Designing a nanobody against a Leptospira PF04255 family protein

The surface covered by the binder is a patch of helices and a short loop on a PF04255 family protein from Leptospira. Leucines and a valine make part of it hydrophobic, a glycine leaves the loop's backbone accessible, and arginine, lysine and acidic residues add charge. All structures and binding effects described here are computed predictions, and none is an experimental measurement.

Target sequence, possibly one domain of the protein: MNKNEFTSIEVIPGYLGGKPFIKGTGVRVSEILDLLLAGISRKGILREYPGICNHDIDSAVSFLEAKLEMARQSQYTHEKVS

Starting nanobody: QVQLVESGGGLVQAGGSLRLSCAASGSFIIISAMGWYRQAPGKQRELVAAIYNDGDIEYADSVKGRFTLSRDNAKNTVYLQMNSLKPEDTAVYYCNVEDIYQYWGQGTQVTVSS

Backbone model:
Amino acid sequence: MNKNEFTSIEVIPGYLGGKPFIKGTGVRVSEILDLLLAGISRKGILREYPGICNHDIDSAVSFLEAKLEMARQSQYTHEKVS
Amino acid sequence: QVQLVESGGGLVQAGGSLRLSCAASGSFIIISAMGWYRQAPGKQRELVAAIYNDGDIEYADSVKGRFTLSRDNAKNTVYLQMNSLKPEDTAVYYCNVEDIYQYWGQGTQVTVSS
């Protein structure tokens, strides 16, 4: 996936454990996704992390989607072999 | 598989009323908000009203006192009662459901003639 859907997300070796985070903020993608899965609205997430914006939340969701699609394709390959 | 079915738009005279509905069906993980946005030609899409899973309701300032959002939790359906309609309310109205993903309806046209 080479679109600019992840323009907000950065991975820096040695910073934040190498985990994906929102550029300029230090907020990990996983922190945003945890709040979404807890049922916290986007309004509530922005209140919790005022340094991010709606585009950053969209980027985190797109990042998750891309990872899930990659995992799904890999699992289909393993299932065909077995 | 998520579907949003919008209804209730149309043409109405200024001062009139319309009621929009949006029925959400399919597999949701955890709905955090449901509501309506609108987009007029040449403008950005803007929030009209949203109801959150804690029961809080947010309205755009331009519609406060004229529009009422309500939700039927048993049916995952939201309703937007639009009273005292003005020509500036003319827009395509989009249903929105916030889960971990955002889902959008196809939009329903509301046209308010003077």

At the start, the nanobody's CDR1 loop lies against target L37, G39 and S41, its CDR2 meets target G39, S41 and K43, and its CDR3 reaches target L36, L37, R42, V61 and E65. Every mutation is in the binder, and each trial is built on and compared with the baseline, the best design up to that point.

1. What does I29Y/Y101R do, placing a tyrosine in CDR1 and an arginine in CDR3? Result: The pair is predicted to stabilize the complex and enters the baseline. Where I29 only grazes target L37, Y29 rests against it and hydrogen bonds to its backbone. R101 trades the tyrosine's packing on target V61 and E65 for a salt bridge with E65. The new interactions seem to outweigh the lost contacts of binder I30 with target L37 and binder I100 with target L36, though neither mutation can take the credit alone.

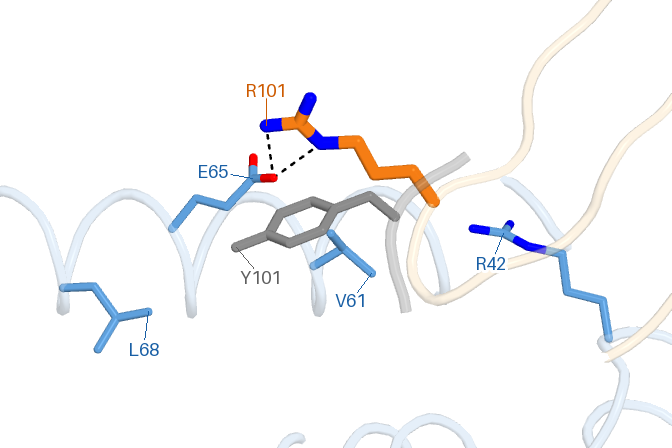
Y101R near target R42, V61, E65 and L68, with the old side chain in gray, the new one in orange and target residues in blue. Dashes in these pictures mark polar contacts in a single prediction; a bond that most other predictions lack is treated as absent in the text.

2. How does the design fare with Y29V/E98Y, which removes a ring from CDR1 and adds one to CDR3? Result: Predicted binding is greatly reduced. In the baseline, Y29 hydrogen bonds to the backbone of target L37, and E98 to that of target R42. Valine's side chain cannot hydrogen bond, and tyrosine may fit poorly in the glutamate's place. The variant has no reliable pose, however, and either change could be responsible.

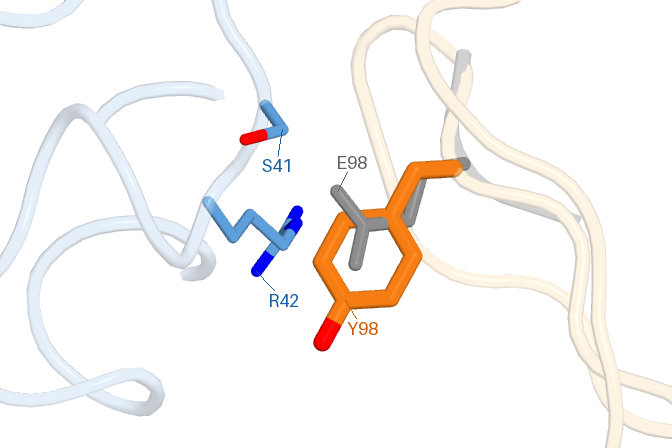
E98Y beside target S41 and R42, with the variant overlaid on the earlier design's pose.

3. What if a small CDR1 side chain becomes aromatic, as in S32Y? Result: This mutation is predicted to destabilize the complex severely. Binder S32 sits against S41 in the target's loop. With tyrosine there, the nanobody cannot be placed with confidence, which suggests that the space holding a serine is too tight for a ring.

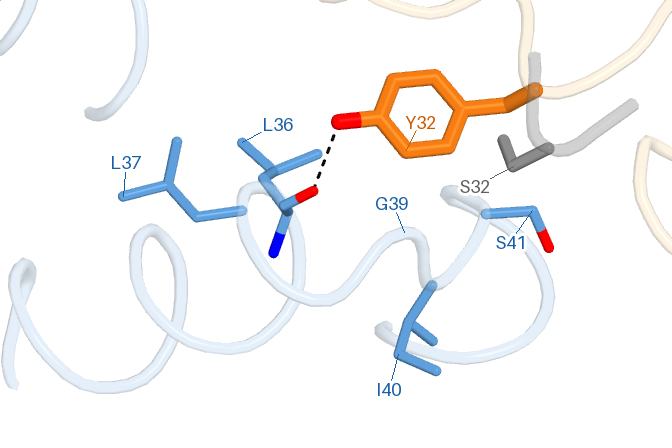
S32Y with target L36, L37, G39, I40 and S41.

4. What comes of Y29G/Y52F, which strips a side chain from CDR1 and a hydroxyl from CDR2? Result: Predicted binding is reduced. The baseline has Y29 against target L37 and Y52 against target S41, while the variant's arrangement is uncertain. Glycine offers no side chain to pack and may loosen the loop, but a cost from the milder Y52F cannot be excluded.

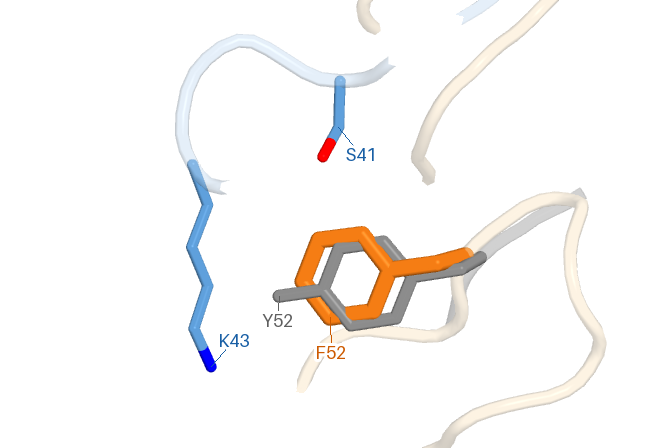
Y52F next to target S41 and K43.

5. How does a longer, positively charged residue in CDR2, N53R, affect things? Result: Predicted binding is improved, and R53 is carried forward. N53 hydrogen bonds to the backbone of target G39, whereas R53 only brushes target A38 and G39. These contacts do not explain the gain.

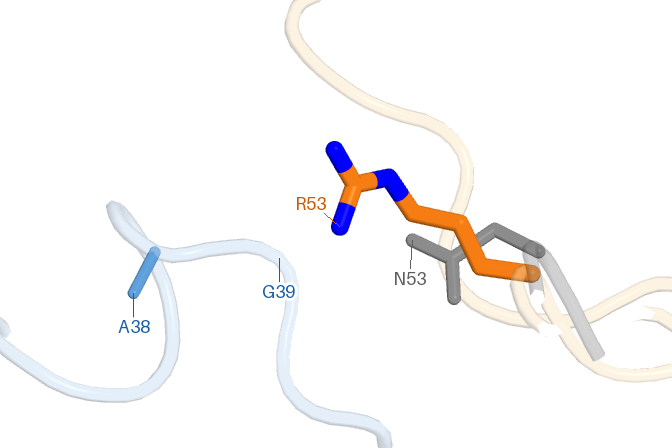
N53R alongside target A38 and G39.

6. What happens when Y29E/E98Q adds a negative charge to CDR1 and takes one from CDR3? Result: A large destabilization of the complex is predicted, and no dependable pose emerges. Glutamate is probably a poor replacement for a ring beside the hydrophobic target L37. Glutamine keeps the shape of binder E98, but a neutral amide may hold the backbone of target R42 less well than a carboxylate. The two effects cannot be separated.

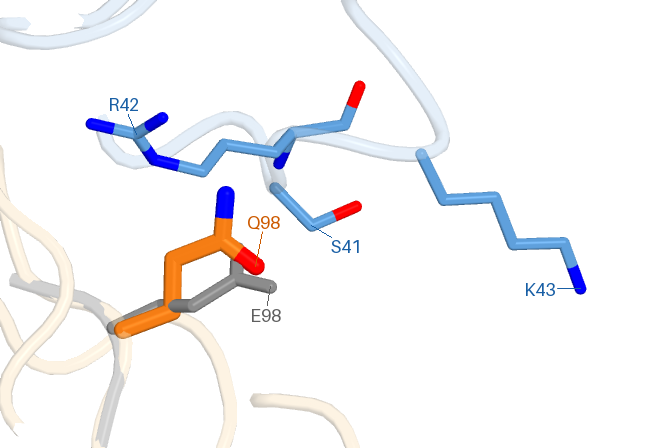
E98Q with target S41, R42 and K43, the variant superimposed on the earlier design's pose.

7. What does turning a CDR3 amide into an acid, Q102E, do? Result: Predicted binding is essentially unchanged, so Q102 stays. E102 keeps the packing on target R42, adds a salt bridge to it and hydrogen bonds to target N54. It also approaches the like charge of target D58, while binder Y29 loses its hydrogen bond to target L37 and binder Y52 its contact with target K43. The gains and costs appear to cancel.

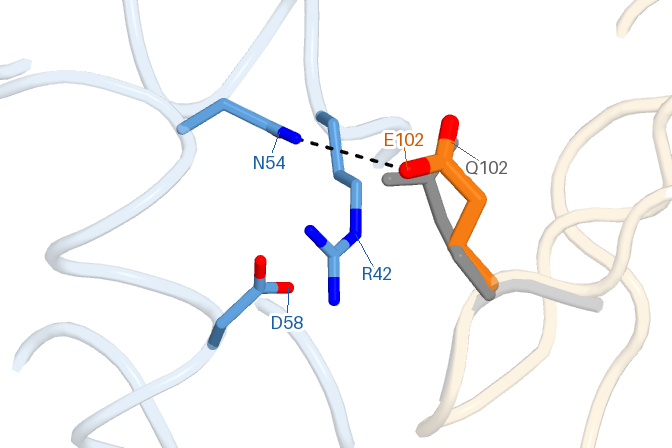
Q102E among target R42, N54 and D58.

8. What about two conservative CDR3 mutations together, E98Q/Q102N? Result: They are predicted to destabilize the complex greatly. Both original residues lie against target R42, with E98 also bonding to its backbone, and the variant yields no trustworthy placement. E98Q recurs from trial 6, which casts suspicion on it, although shortening the side chain at 102 may contribute.

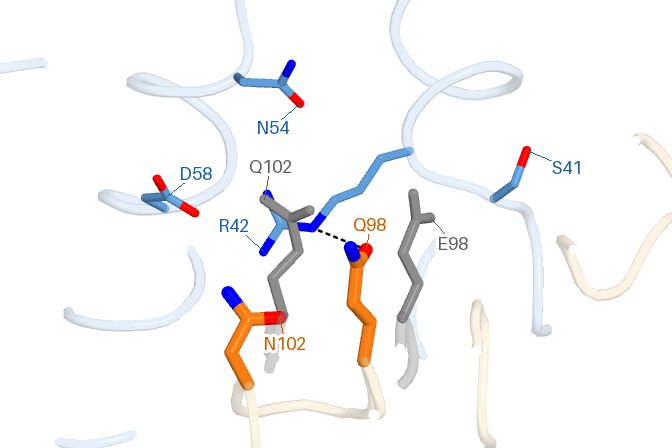
E98Q/Q102N with target S41, R42, N54 and D58.

9. How does the complex respond to R101N, a shorter, neutral side chain in CDR3? Result: Predicted binding is reduced. In the current baseline, R101 lies along target V61 and E65 and forms a salt bridge with the latter. N101 makes just a hydrogen bond to target E65. Binder I100 gains a backbone hydrogen bond to target R42, apparently too little to repay the lost packing and charge pairing.

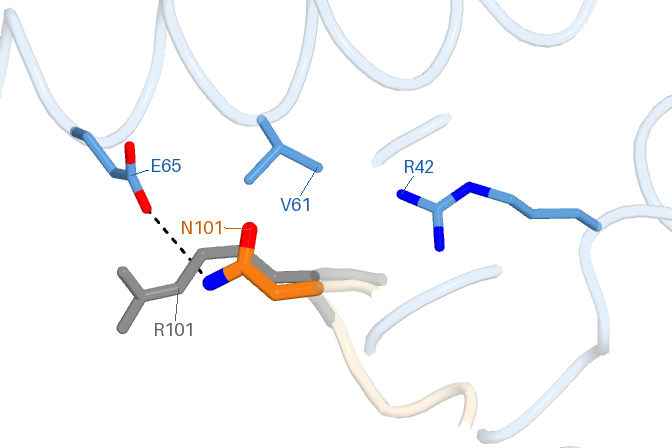
R101N near target R42, V61 and E65.

10. Where does S32W/Y52F lead, with tryptophan in CDR1 and phenylalanine in CDR2? Result: Predicted binding is sharply reduced, and the pose is unresolved. In the baseline, S32 nestles against target G39 and S41, and Y52 against target S41 and K43. Crowding by tryptophan would agree with trial 3, though the share due to Y52F is again unknown.

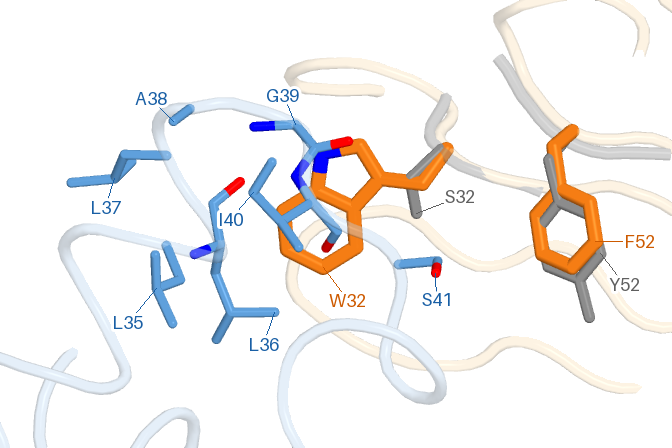
S32W/Y52F beside target L35 through S41, with the variant overlaid on the earlier design's pose.

11. What is the effect of a histidine in CDR3, through R101H? Result: It is predicted to destabilize the complex. H101 preserves the packing on target V61 and E65, but a hydrogen bond replaces the salt bridge. Histidine is shorter than arginine and mostly uncharged at neutral pH. Together with R101N, this suggests that target E65 is best met by a long, positive side chain.

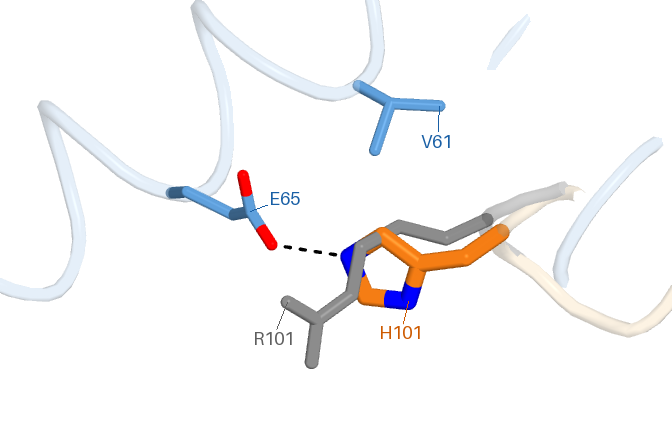
R101H with target V61 and E65.

12. What follows when S32N swaps one polar CDR1 residue for another? Result: Predicted binding is greatly reduced. Serine fits against target G39 and S41, but asparagine gives no convincing pose. Every replacement tried here is larger than serine, so the simplest inference is that even modest extra bulk is hard to accommodate against this loop.

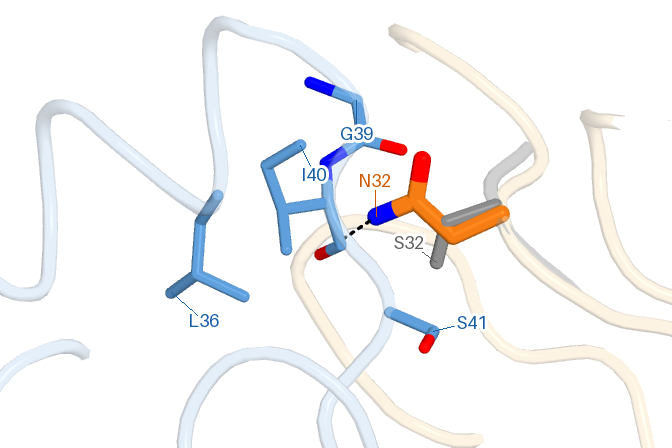
S32N beside target L36, G39, I40 and S41.

13. How does I100F fare, exchanging a branched CDR3 side chain for an aromatic one? Result: It is predicted to stabilize the complex and joins the baseline. I100 touches target L37 and V61. F100 extends that contact to target L36 and L64 and adds a backbone hydrogen bond to target R42, so the ring probably fills the hydrophobic patch more completely. Nearby, binder Y29 leaves target L37 to hydrogen bond with target E65, binder I30 shifts from target G39 to L37, and binder R53 settles against target G39.

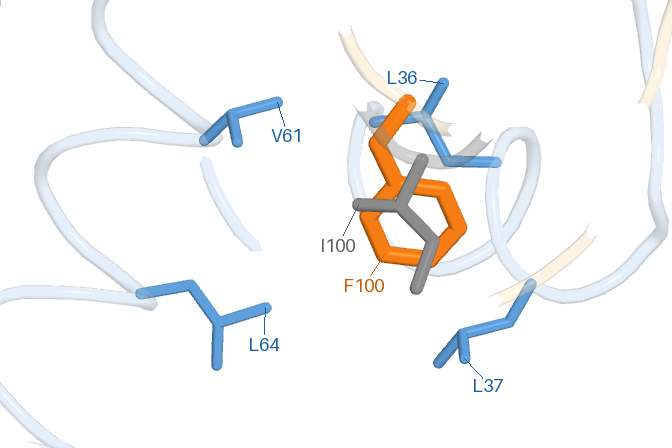
I100F among target L36, L37, V61 and L64.

14. What happens when R53Y replaces a CDR2 charge with a ring? Result: Predicted binding is about the same, and the baseline keeps R53. Arginine and tyrosine both rest on target G39, which suggests that this contact does not need a positive charge.

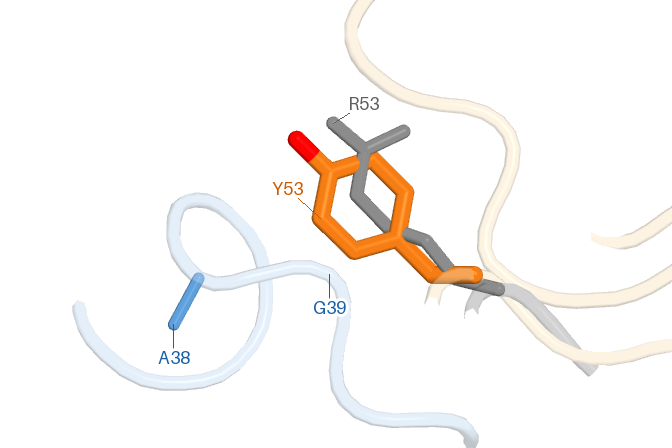
R53Y next to target A38 and G39.

15. What does trimming one carbon from CDR1 with I30V do? Result: The predicted stability of the complex holds steady, and I30 is retained. Valine meets target L37 as isoleucine does, so the extra carbon seems to add little.

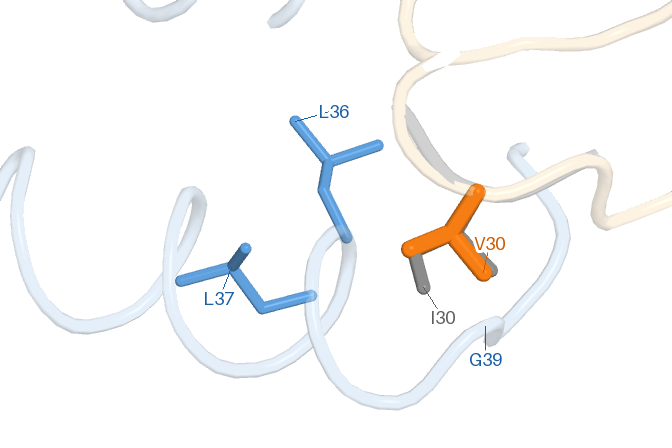
I30V with target L36, L37 and G39.

16. How does E58L, a change from acidic to hydrophobic in CDR2, play out? Result: It is predicted to destabilize the complex severely, leaving no reliable pose. Binder E58 forms a salt bridge with target K43, which leucine cannot supply. Since this mutation is made alone, the loss traces to position 58, most plausibly to that charge pair.

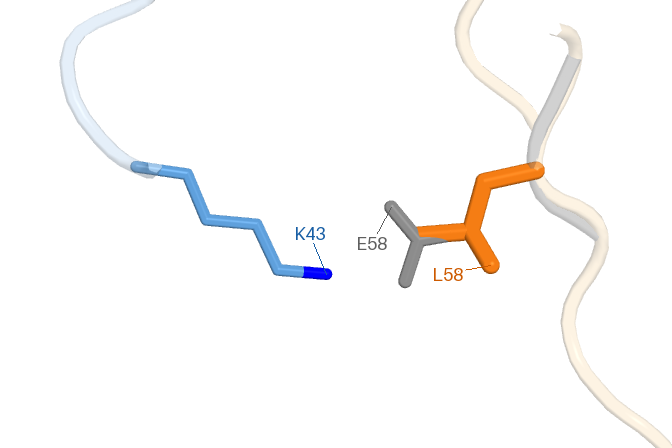
E58L near target K43, with the variant superimposed on the earlier design's pose.

The best design overall is the baseline from trial 13, carrying I29Y/N53R/I100F/Y101R. Its predicted binding is greatly improved over the start, and its interface is modelled with moderate confidence.

Final nanobody: QVQLVESGGGLVQAGGSLRLSCAASGSFYIISAMGWYRQAPGKQRELVAAIYRDGDIEYADSVKGRFTLSRDNAKNTVYLQMNSLKPEDTAVYYCNVEDFRQYWGQGTQVTVSS

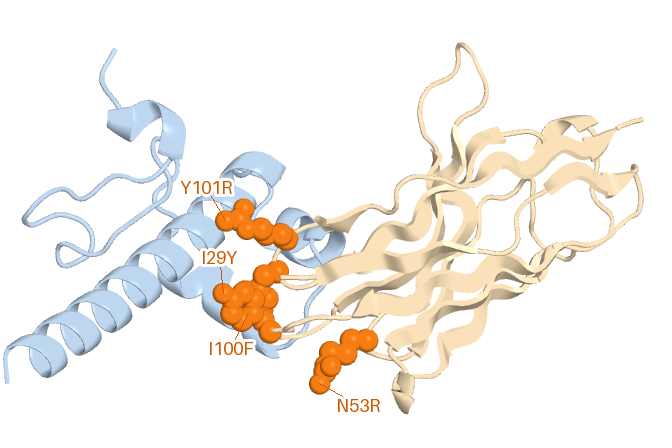
The whole final complex, with the target in pale blue, the binder in pale orange and side chains that differ from the start as orange spheres.

So what does this target want from a binder? The predictions favor a hydrophobic center with matched charges around it: phenylalanine at binder position 100 against target L36, L37, V61 and L64, arginine at 101 pairing with target E65 and hydrogen bonding to target S62, and glutamate at 58 facing target K43. They also favor a small serine at 32 against the target's loop. Glutamate at 98, bonded to the backbone of target R42, and the tyrosines at 29 and 52 look worth keeping, though the evidence for them comes only from paired mutations.

There is more freedom at binder positions 30 (isoleucine or valine), 53 (arginine or tyrosine) and 102 (glutamine or glutamate). The predictions argue against adding bulk at 32, giving up the charge at 58 or 101 and, less certainly, replacing the glutamate at 98.